User: The target is the prevent-host-death protein from an Acidobacteriota bacterium.

Target sequence: MLTYSTTVLGNGEICPISEMLGRRRVRAINPRSQEGRELLRSGQVTIQVRDGRCFSGMPVIEIFDRLVADVRREETDPSTDPRAREELGRLGETLSNQRDDYS

Starting minibinder: SKSLEEQIEEALDDYLEGKISPEELADRIIDIAEKNLSLEEMKRKKLQILILILNHVQRKIAIEEDREKADEESKNIILNVYFRLLERIEN

Backbone model:
Amino acid sequence: MLTYSTTVLGNGEICPISEMLGRRRVRAINPRSQEGRELLRSGQVTIQVRDGRCFSGMPVIEIFDRLVADVRREETDPSTDPRAREELGRLGETLSNQRDDYS
Amino acid sequence: SKSLEEQIEEALDDYLEGKISPEELADRIIDIAEKNLSLEEMKRKKLQILILILNHVQRKIAIEEDREKADEESKNIILNVYFRLLERIEN
Repeated sequence: MLTYSTTVLGNGEICPISEMLGRRRVRAINPRSQEGRELLRSGQVTIQVRDGRCFSGMPVIEIFDRLVADVRREETDPSTDPRAREELGRLGETLSNQRDDYS
Repeated sequence: SKSLEEQIEEALDDYLEGKISPEELADRIIDIAEKNLSLEEMKRKKLQILILILNHVQRKIAIEEDREKADEESKNIILNVYFRLLERIEN
């Protein structure tokens, strides 16, 4: 069953709407699009309020790329202890095992 | 009182048991991090938090069932939490 949720920020900005299948976000919907406006108008979207900014509109690929770069930077840092390096390696491997599932 | 790790693990268990949504999970983990860590500590520990999430989810899902599902759940949670951590660190 598909469900919908979003966040409204303190400045009134509506974050991209998460379309959910169970616990998995399957896509992000522009709240200003025709589909987004209809979902909001019909009351189908669960709304949370928080401070901050929206990153949920950023393509998953960009978030993924930032994370991989962050992991690799810390993994190659000479000050990183061997145990942490091993765990970072496992995290990087997990992130890299699937191709297009992230978008 | 409970450690940072114990609090995050409890939130993960509530999510895996279906008690809270993915958005609620991310909010709780960020609240836990902010309550226990300074901004500088959060910068230093962001990847450790993600590793904790990976290890806990993998252990709970993959033990008896479905490694591919465990990998997928872990990745979805980790990306969402990382995104929210960056939001706090950069703001």

Advisor: All structures and binding changes here are computed predictions, not measurements.

User: True or false: mutating the binder from F to A at position 83 changes binding very little.

Advisor: True, as predicted. In the binder's helix 4, F83 rests against target C54, F55, S56 and I63. Alanine keeps F55 and I63, and binder R84 now touches F55, perhaps offsetting the missing ring. The starting design remains the current lead.

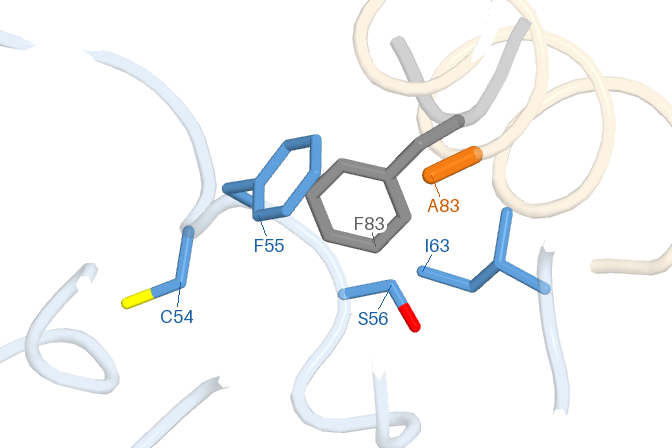
F to A at position 83, with the old side chain gray, the new one orange, and target C54, F55, S56 and I63 blue. The close-ups each come from a single predicted structure, whose polar contacts are dashed; only those that persist from model to model count as bonds in the text.

User: Do L to V at position 54 and L to K at position 79 make a weaker binder?

Advisor: Yes, a far weaker one in the prediction. Binder L54 touches target L91 and T94, and binder L79 meets target I63 and F64, but the variant cannot be placed reliably. Burying a charge among hydrophobic residues may be responsible, though valine could contribute. Neither mutation stays.

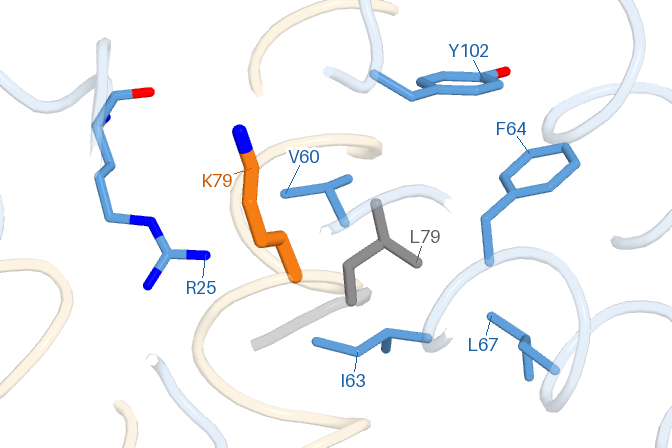
L to K at position 79, overlaid on the earlier pose near target I63, F64 and L67.

User: Would L to H at position 54 and K to L at position 75 leave binding unaffected?

Advisor: No, predicted binding rises. In helix 3, binder H54 keeps target L91 and T94, adds R90 and hydrogen-bonds to T94. Binder L75 retains lysine's contacts with target Q98 and Y102 and adds T94 and L95, plausibly suiting this partly hydrophobic surface.

The pose shifts: binder N55 hydrogen-bonds to target E87, binder D71 meets target T94, and binder I51 leaves target L91. Both mutations enter the current lead, and their effects cannot be separated.

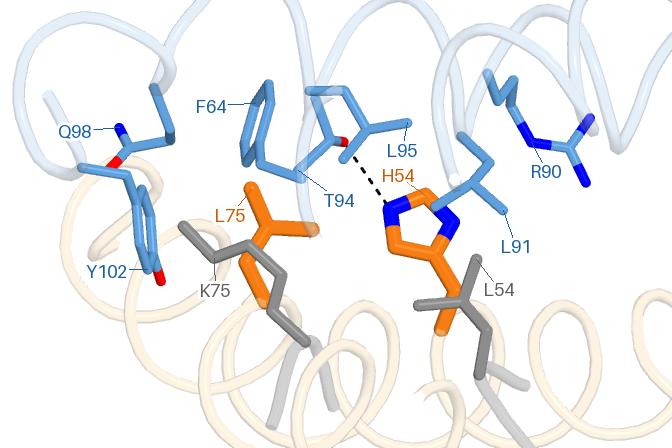
L to H at position 54 and K to L at position 75, with target R90, L91, T94, L95, Q98 and Y102.

User: Would I to Y at position 51 and L to P at position 79 tighten or loosen the grip?

Advisor: Loosen it greatly, by prediction. Binder I51 lies against target E87 and L88, and binder L79 against target F55, I63, F64 and Y102. No dependable arrangement emerges for the variant, which is dropped. Proline may disrupt helix 4, and tyrosine may crowd its neighbors.

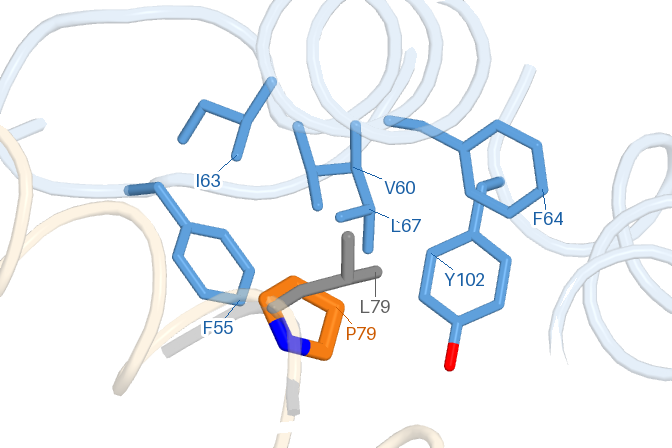
L to P at position 79, overlaid on the earlier pose near target F55, I63, F64 and Y102.

User: True or false: with L to Y at position 47 and F to Y at position 83, the design no longer binds as well as the current lead.

Advisor: True, it is predicted to bind much less well, so neither stays. Binder position 47 keeps target D70, E74 and L88 but loses V71. Position 83 keeps target F55 and I63 but loses R25, S56 and M58. Among other losses is binder K46's salt bridge to target D70. The added bulk and hydroxyls may fit poorly.

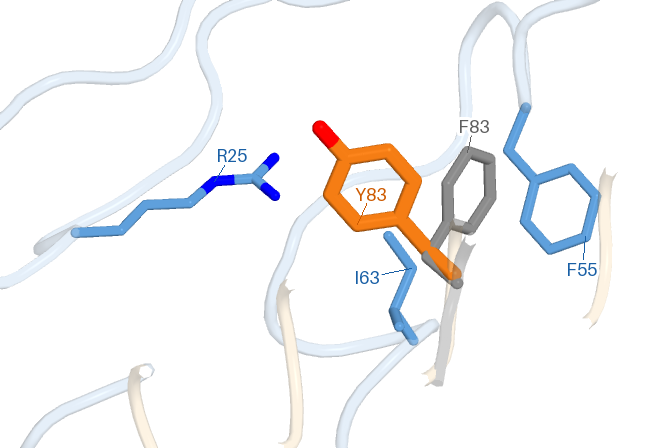
F to Y at position 83, with target R25, F55 and I63.

User: True or false: E to I at position 90 makes little difference.

Advisor: False; modelled binding deteriorates. Binder E90 forms a salt bridge with target R66, whereas uncharged isoleucine finds no lasting partner. Binder L50 also loses target L67. The charge pair appears useful, and glutamate stays.

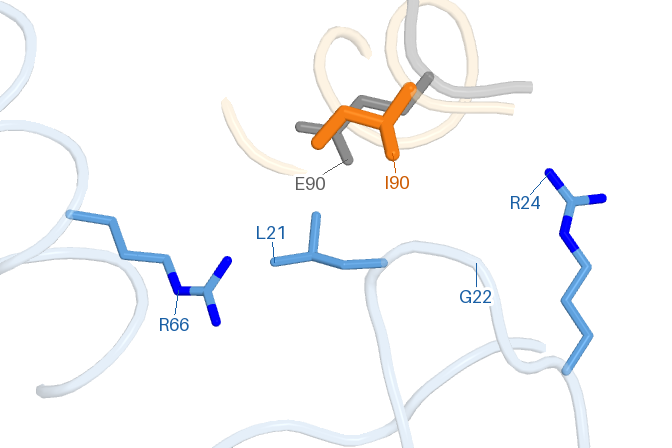
E to I at position 90, with target R24 and R66.

User: Could you tell me if Y to V at position 82 weakens binding?

Advisor: Yes, predicted binding is far weaker. Binder Y82 lies along target I63, R66, L67 and D70, hydrogen-bonding to D70 and the R66 backbone. Valine reaches only I63 and L67 and is probably too short, even though binder E87 gains target F55. Tyrosine stays.

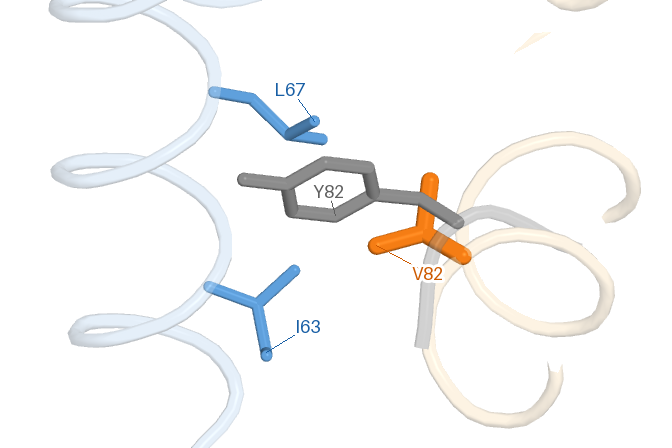
Y to V at position 82, with target I63 and L67.

User: Is it true that Y to F at position 82 would leave binding unaffected?

Advisor: Yes, essentially unaffected in the prediction. Phenylalanine gives up the hydrogen bonds and the contact with target D70, yet still covers I63, R66 and L67. This suggests that the ring matters more than the hydroxyl. The current lead is unchanged.

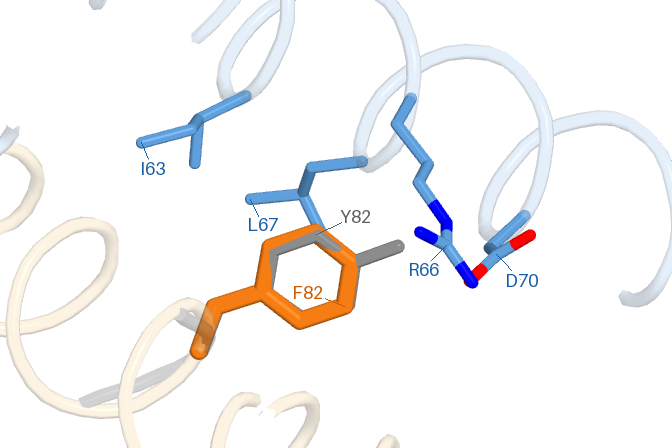
Y to F at position 82, with target I63, R66, L67 and D70.

User: Would L to K at position 47 and N to E at position 76 tighten or loosen the grip?

Advisor: They are expected to loosen it sharply. Binder L47 nestles among target D70, V71, E74 and L88, while binder N76 only grazes target R53, F55 and Y102. The variant has no trustworthy placement and is set aside. Lysine may suit V71 and L88 poorly despite the nearby acids, but this round does not isolate it.

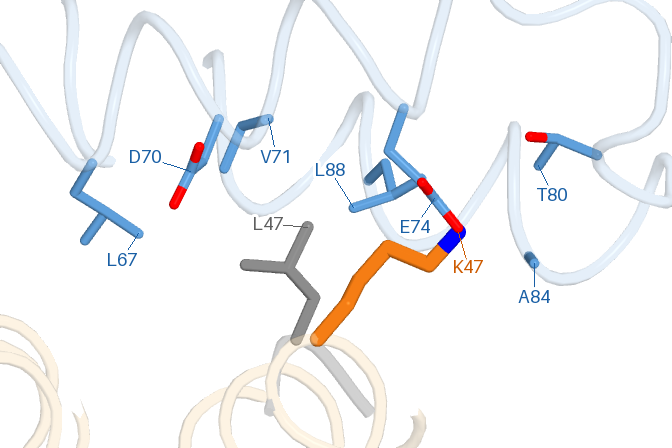
L to K at position 47, overlaid on the earlier pose near target D70, V71, E74 and L88.

User: True or false: with H to N at position 54, binding falls short of the current lead's.

Advisor: True, computed binding falls far short. Asparagine still hydrogen-bonds to target T94 and touches L91, but loses the ring's packing against R90 and T94. The pose shifts, and binder L75 loses target Y102. The hydrogen bond alone seems insufficient, and histidine stays.

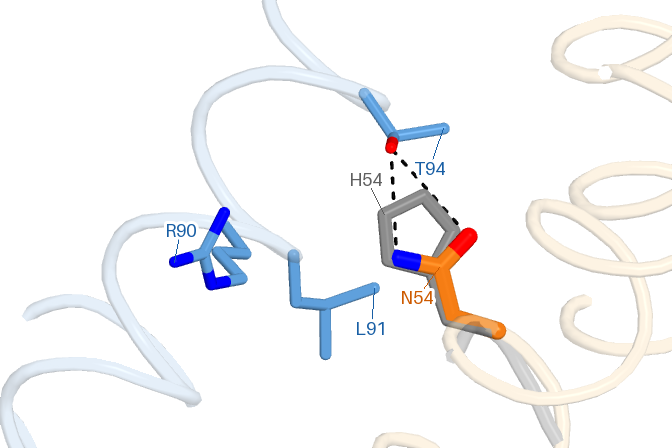
H to N at position 54, with target R90, L91 and T94.

User: True or false: K to V at position 46 with H to Q at position 54 changes binding very little.

Advisor: False; predicted binding deteriorates. Valine cannot make lysine's salt bridge to target D70. Glutamine keeps only target L91, losing R90 and T94 along with the hydrogen bond. Either mutation could explain the decline, and neither is kept.

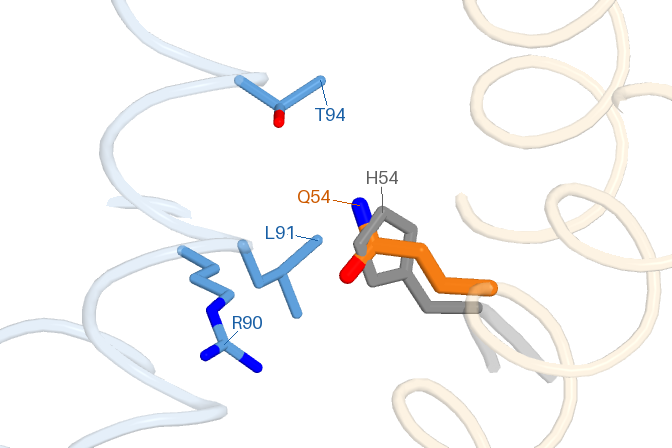
H to Q at position 54, with target R90, L91 and T94.

User: I wonder whether Y to S at position 82 makes a weaker binder.

Advisor: Yes, much weaker as modelled. Serine merely brushes target I63 and L67, without tyrosine's hold on R66 and D70, and binder L47 loses target L88. This again suggests a need for the ring, and tyrosine stays.

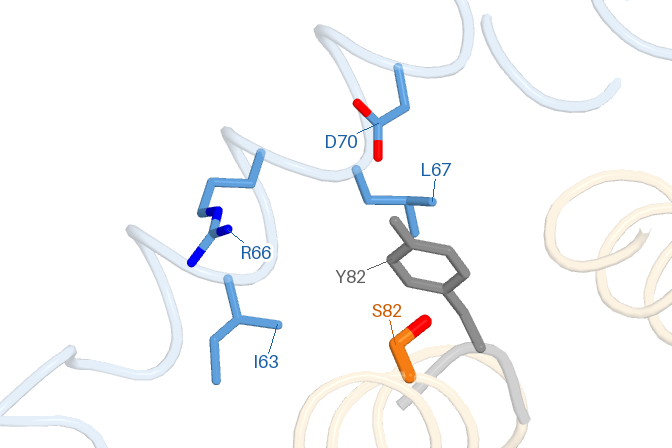
Y to S at position 82, with target I63, R66, L67 and D70.

User: Is it true that L to A at position 25 would leave binding unaffected?

Advisor: No, predicted binding rises, and alanine joins the current lead. Neither side chain at this helix 2 position contacts the target consistently, so direct contacts do not explain the gain. Binder D71 acquires hydrogen bonds to target T94 and N97, possibly through an adjustment of the binder's helices.

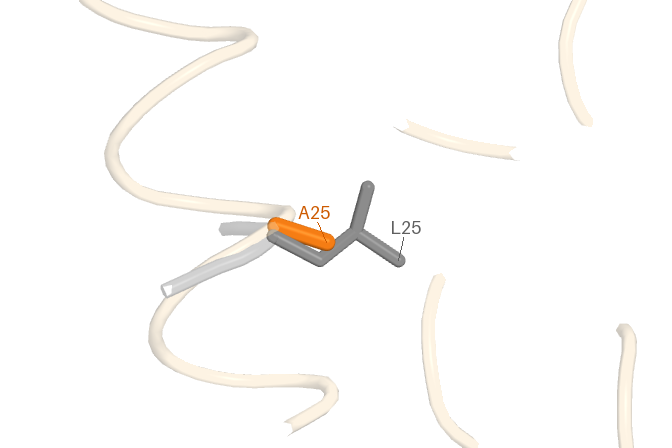
L to A at position 25, with no target residue close enough to draw.

User: Would Y to F at position 15 tighten or loosen the grip?

Advisor: Likely neither, according to the prediction. Binder Y15 in helix 1 touches target R23, while phenylalanine has no persistent partner. That contact seems dispensable, though the current lead keeps tyrosine.

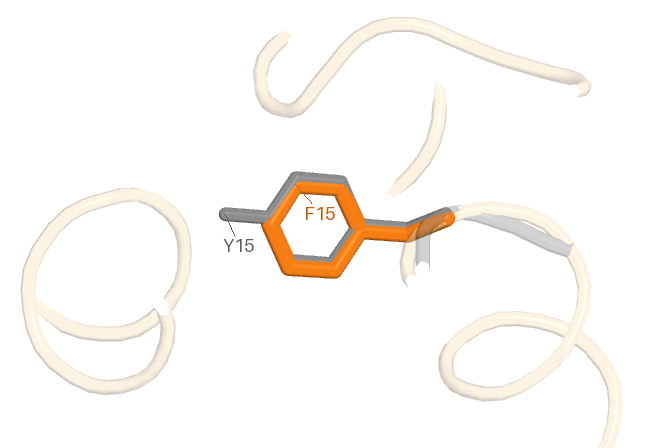
Y to F at position 15, with no target residue close enough to draw.

User: True or false: with binder A25 now in place, H to N at position 54 binds less well than the current lead.

Advisor: True, again far less well by prediction. Asparagine retains only target L91, losing R90 and T94, and in this round the hydrogen bond goes too. Binder Y82 also loses target I63. Histidine stays.

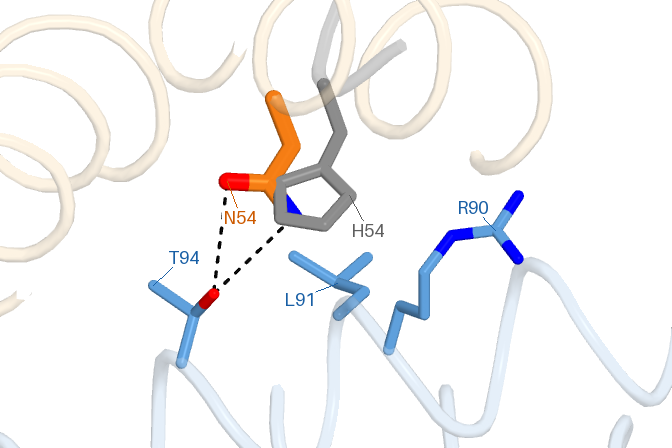
H to N at position 54, with target R90, L91 and T94.

User: True or false: Y to M at position 82 with R to N at position 84 hardly changes binding.

Advisor: False; computed binding deteriorates. Methionine keeps target I63 but gives up R66, L67 and D70, and binder L47 loses target L88. Binder position 84, previously without a regular partner, meets target F55, and binder L86 meets target M58. These gains may not make up for the ring, and both mutations are dropped.

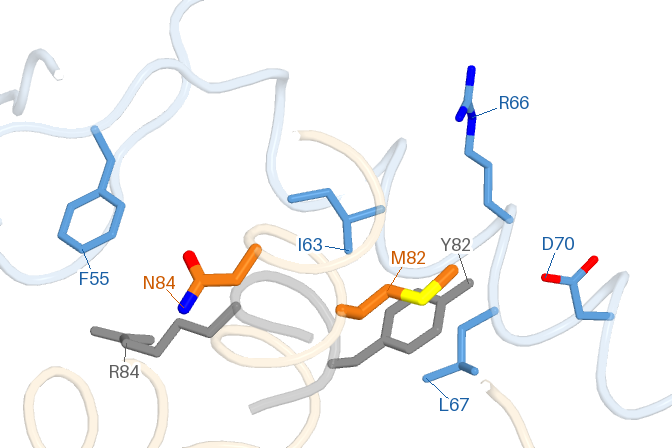
Y to M at position 82 and R to N at position 84, with target F55, I63, R66, L67 and D70.

User: Might D to Y at position 27 and L to F at position 75 make a weaker binder?

Advisor: Yes, it is predicted to be weaker. Binder position 27 trades a salt bridge with target R50 for simple packing. Binder F75 keeps target L95, Q98 and Y102 but exchanges T94 for F64, while binder L79 loses Y102. Lost charge or added bulk could be responsible. Neither mutation stays.

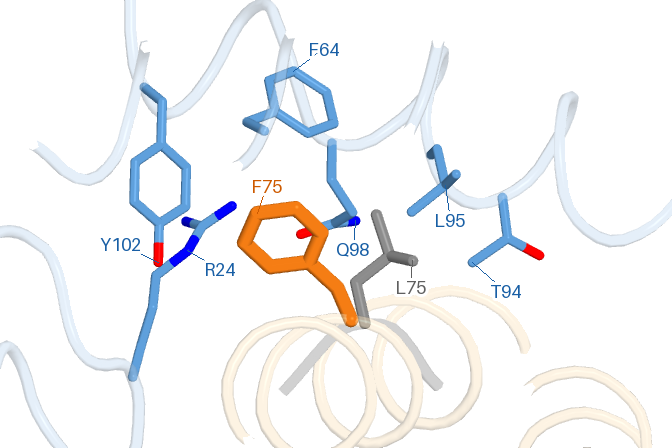
L to F at position 75, with target F64, T94, L95, Q98 and Y102.

User: Would N to Y at position 76 and E to G at position 87 leave binding unaffected?

Advisor: No, modelled binding drops, and both are discarded. Binder N76 skims target R23, R24 and Y102, whereas tyrosine skims only Y102. Glycine loses binder E87's contact with target F55, and the pose shifts. Glycine might also destabilize helix 4, although its effect is not isolated.

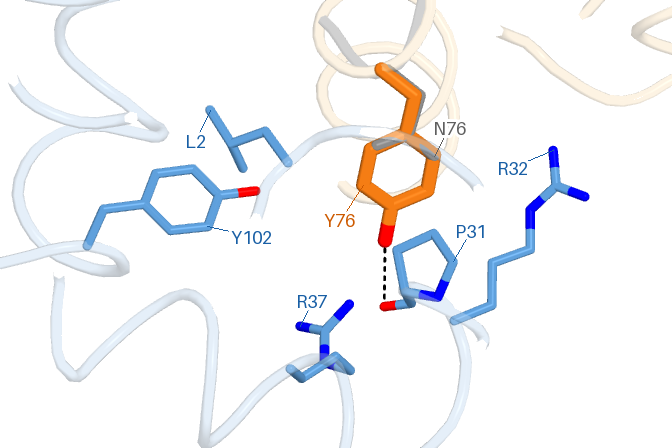
N to Y at position 76, with target P31, R32, R37 and Y102.

User: Would D to N at position 27 and L to F at position 47 tighten or loosen the grip?

Advisor: Loosen it greatly in the prediction, so neither stays. Neutral asparagine loses the salt bridge to target R50. Phenylalanine touches the same target residues as leucine, D70, V71, E74 and L88, while binder D71 loses its hydrogen bond to target T94. The missing charge, crowding by the ring, or both may matter.

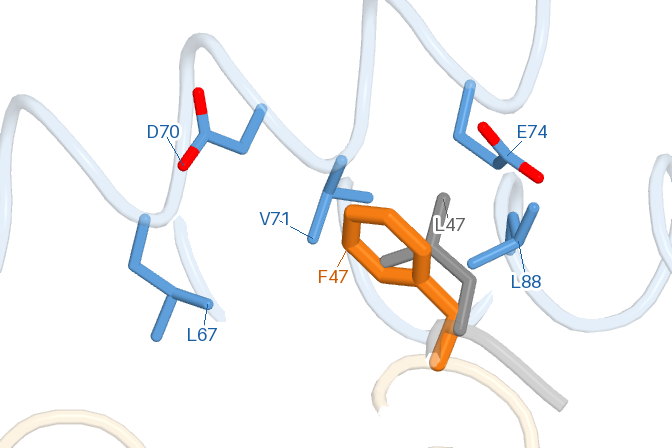
L to F at position 47, with target D70, V71, E74 and L88.

User: Which design is best overall?

Advisor: The one carrying L to A at position 25, L to H at position 54 and K to L at position 75. It is predicted to bind far better than the start, with a confidently modelled interface.

Final sequence: SKSLEEQIEEALDDYLEGKISPEEAADRIIDIAEKNLSLEEMKRKKLQILILIHNHVQRKIAIEEDREKADEESLNIILNVYFRLLERIEN

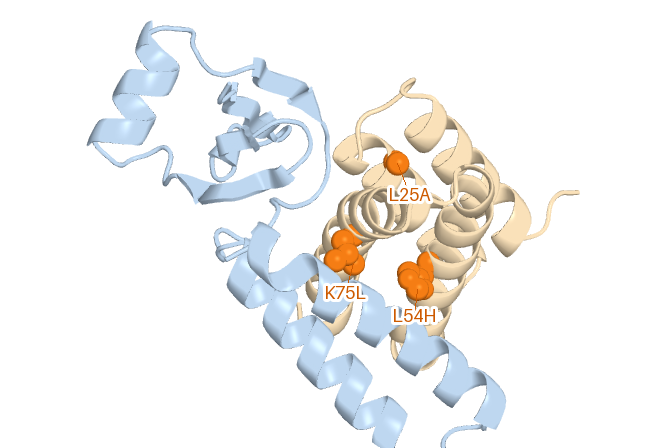
The final complex, with the target pale blue, the binder pale orange and the mutated side chains as orange spheres.

User: What does this target want from a binder?

Advisor: The predictions favor close packing by binder helices 3 and 4. The clearest preferences are an aromatic ring at position 82, tyrosine or phenylalanine, against target I63, R66 and L67, and histidine at 54, combining packing with a hydrogen bond to target T94. Leucines at binder positions 47, 75 and 79 also appear favored, though that evidence comes from paired mutations.

Around this core, the predictions favor complementary charges: binder E90 with target R66 and, less certainly, binder K46 with target D70 and binder D27 with target R50. Binder A25 seems to help indirectly, while position 15 tolerates phenylalanine and, in the starting design, 83 tolerates alanine.

They disfavor small side chains at binder position 82, asparagine at 54 and isoleucine at 90. The paired rounds also caution against lysine or aromatic rings at 47, and lysine or proline at 79.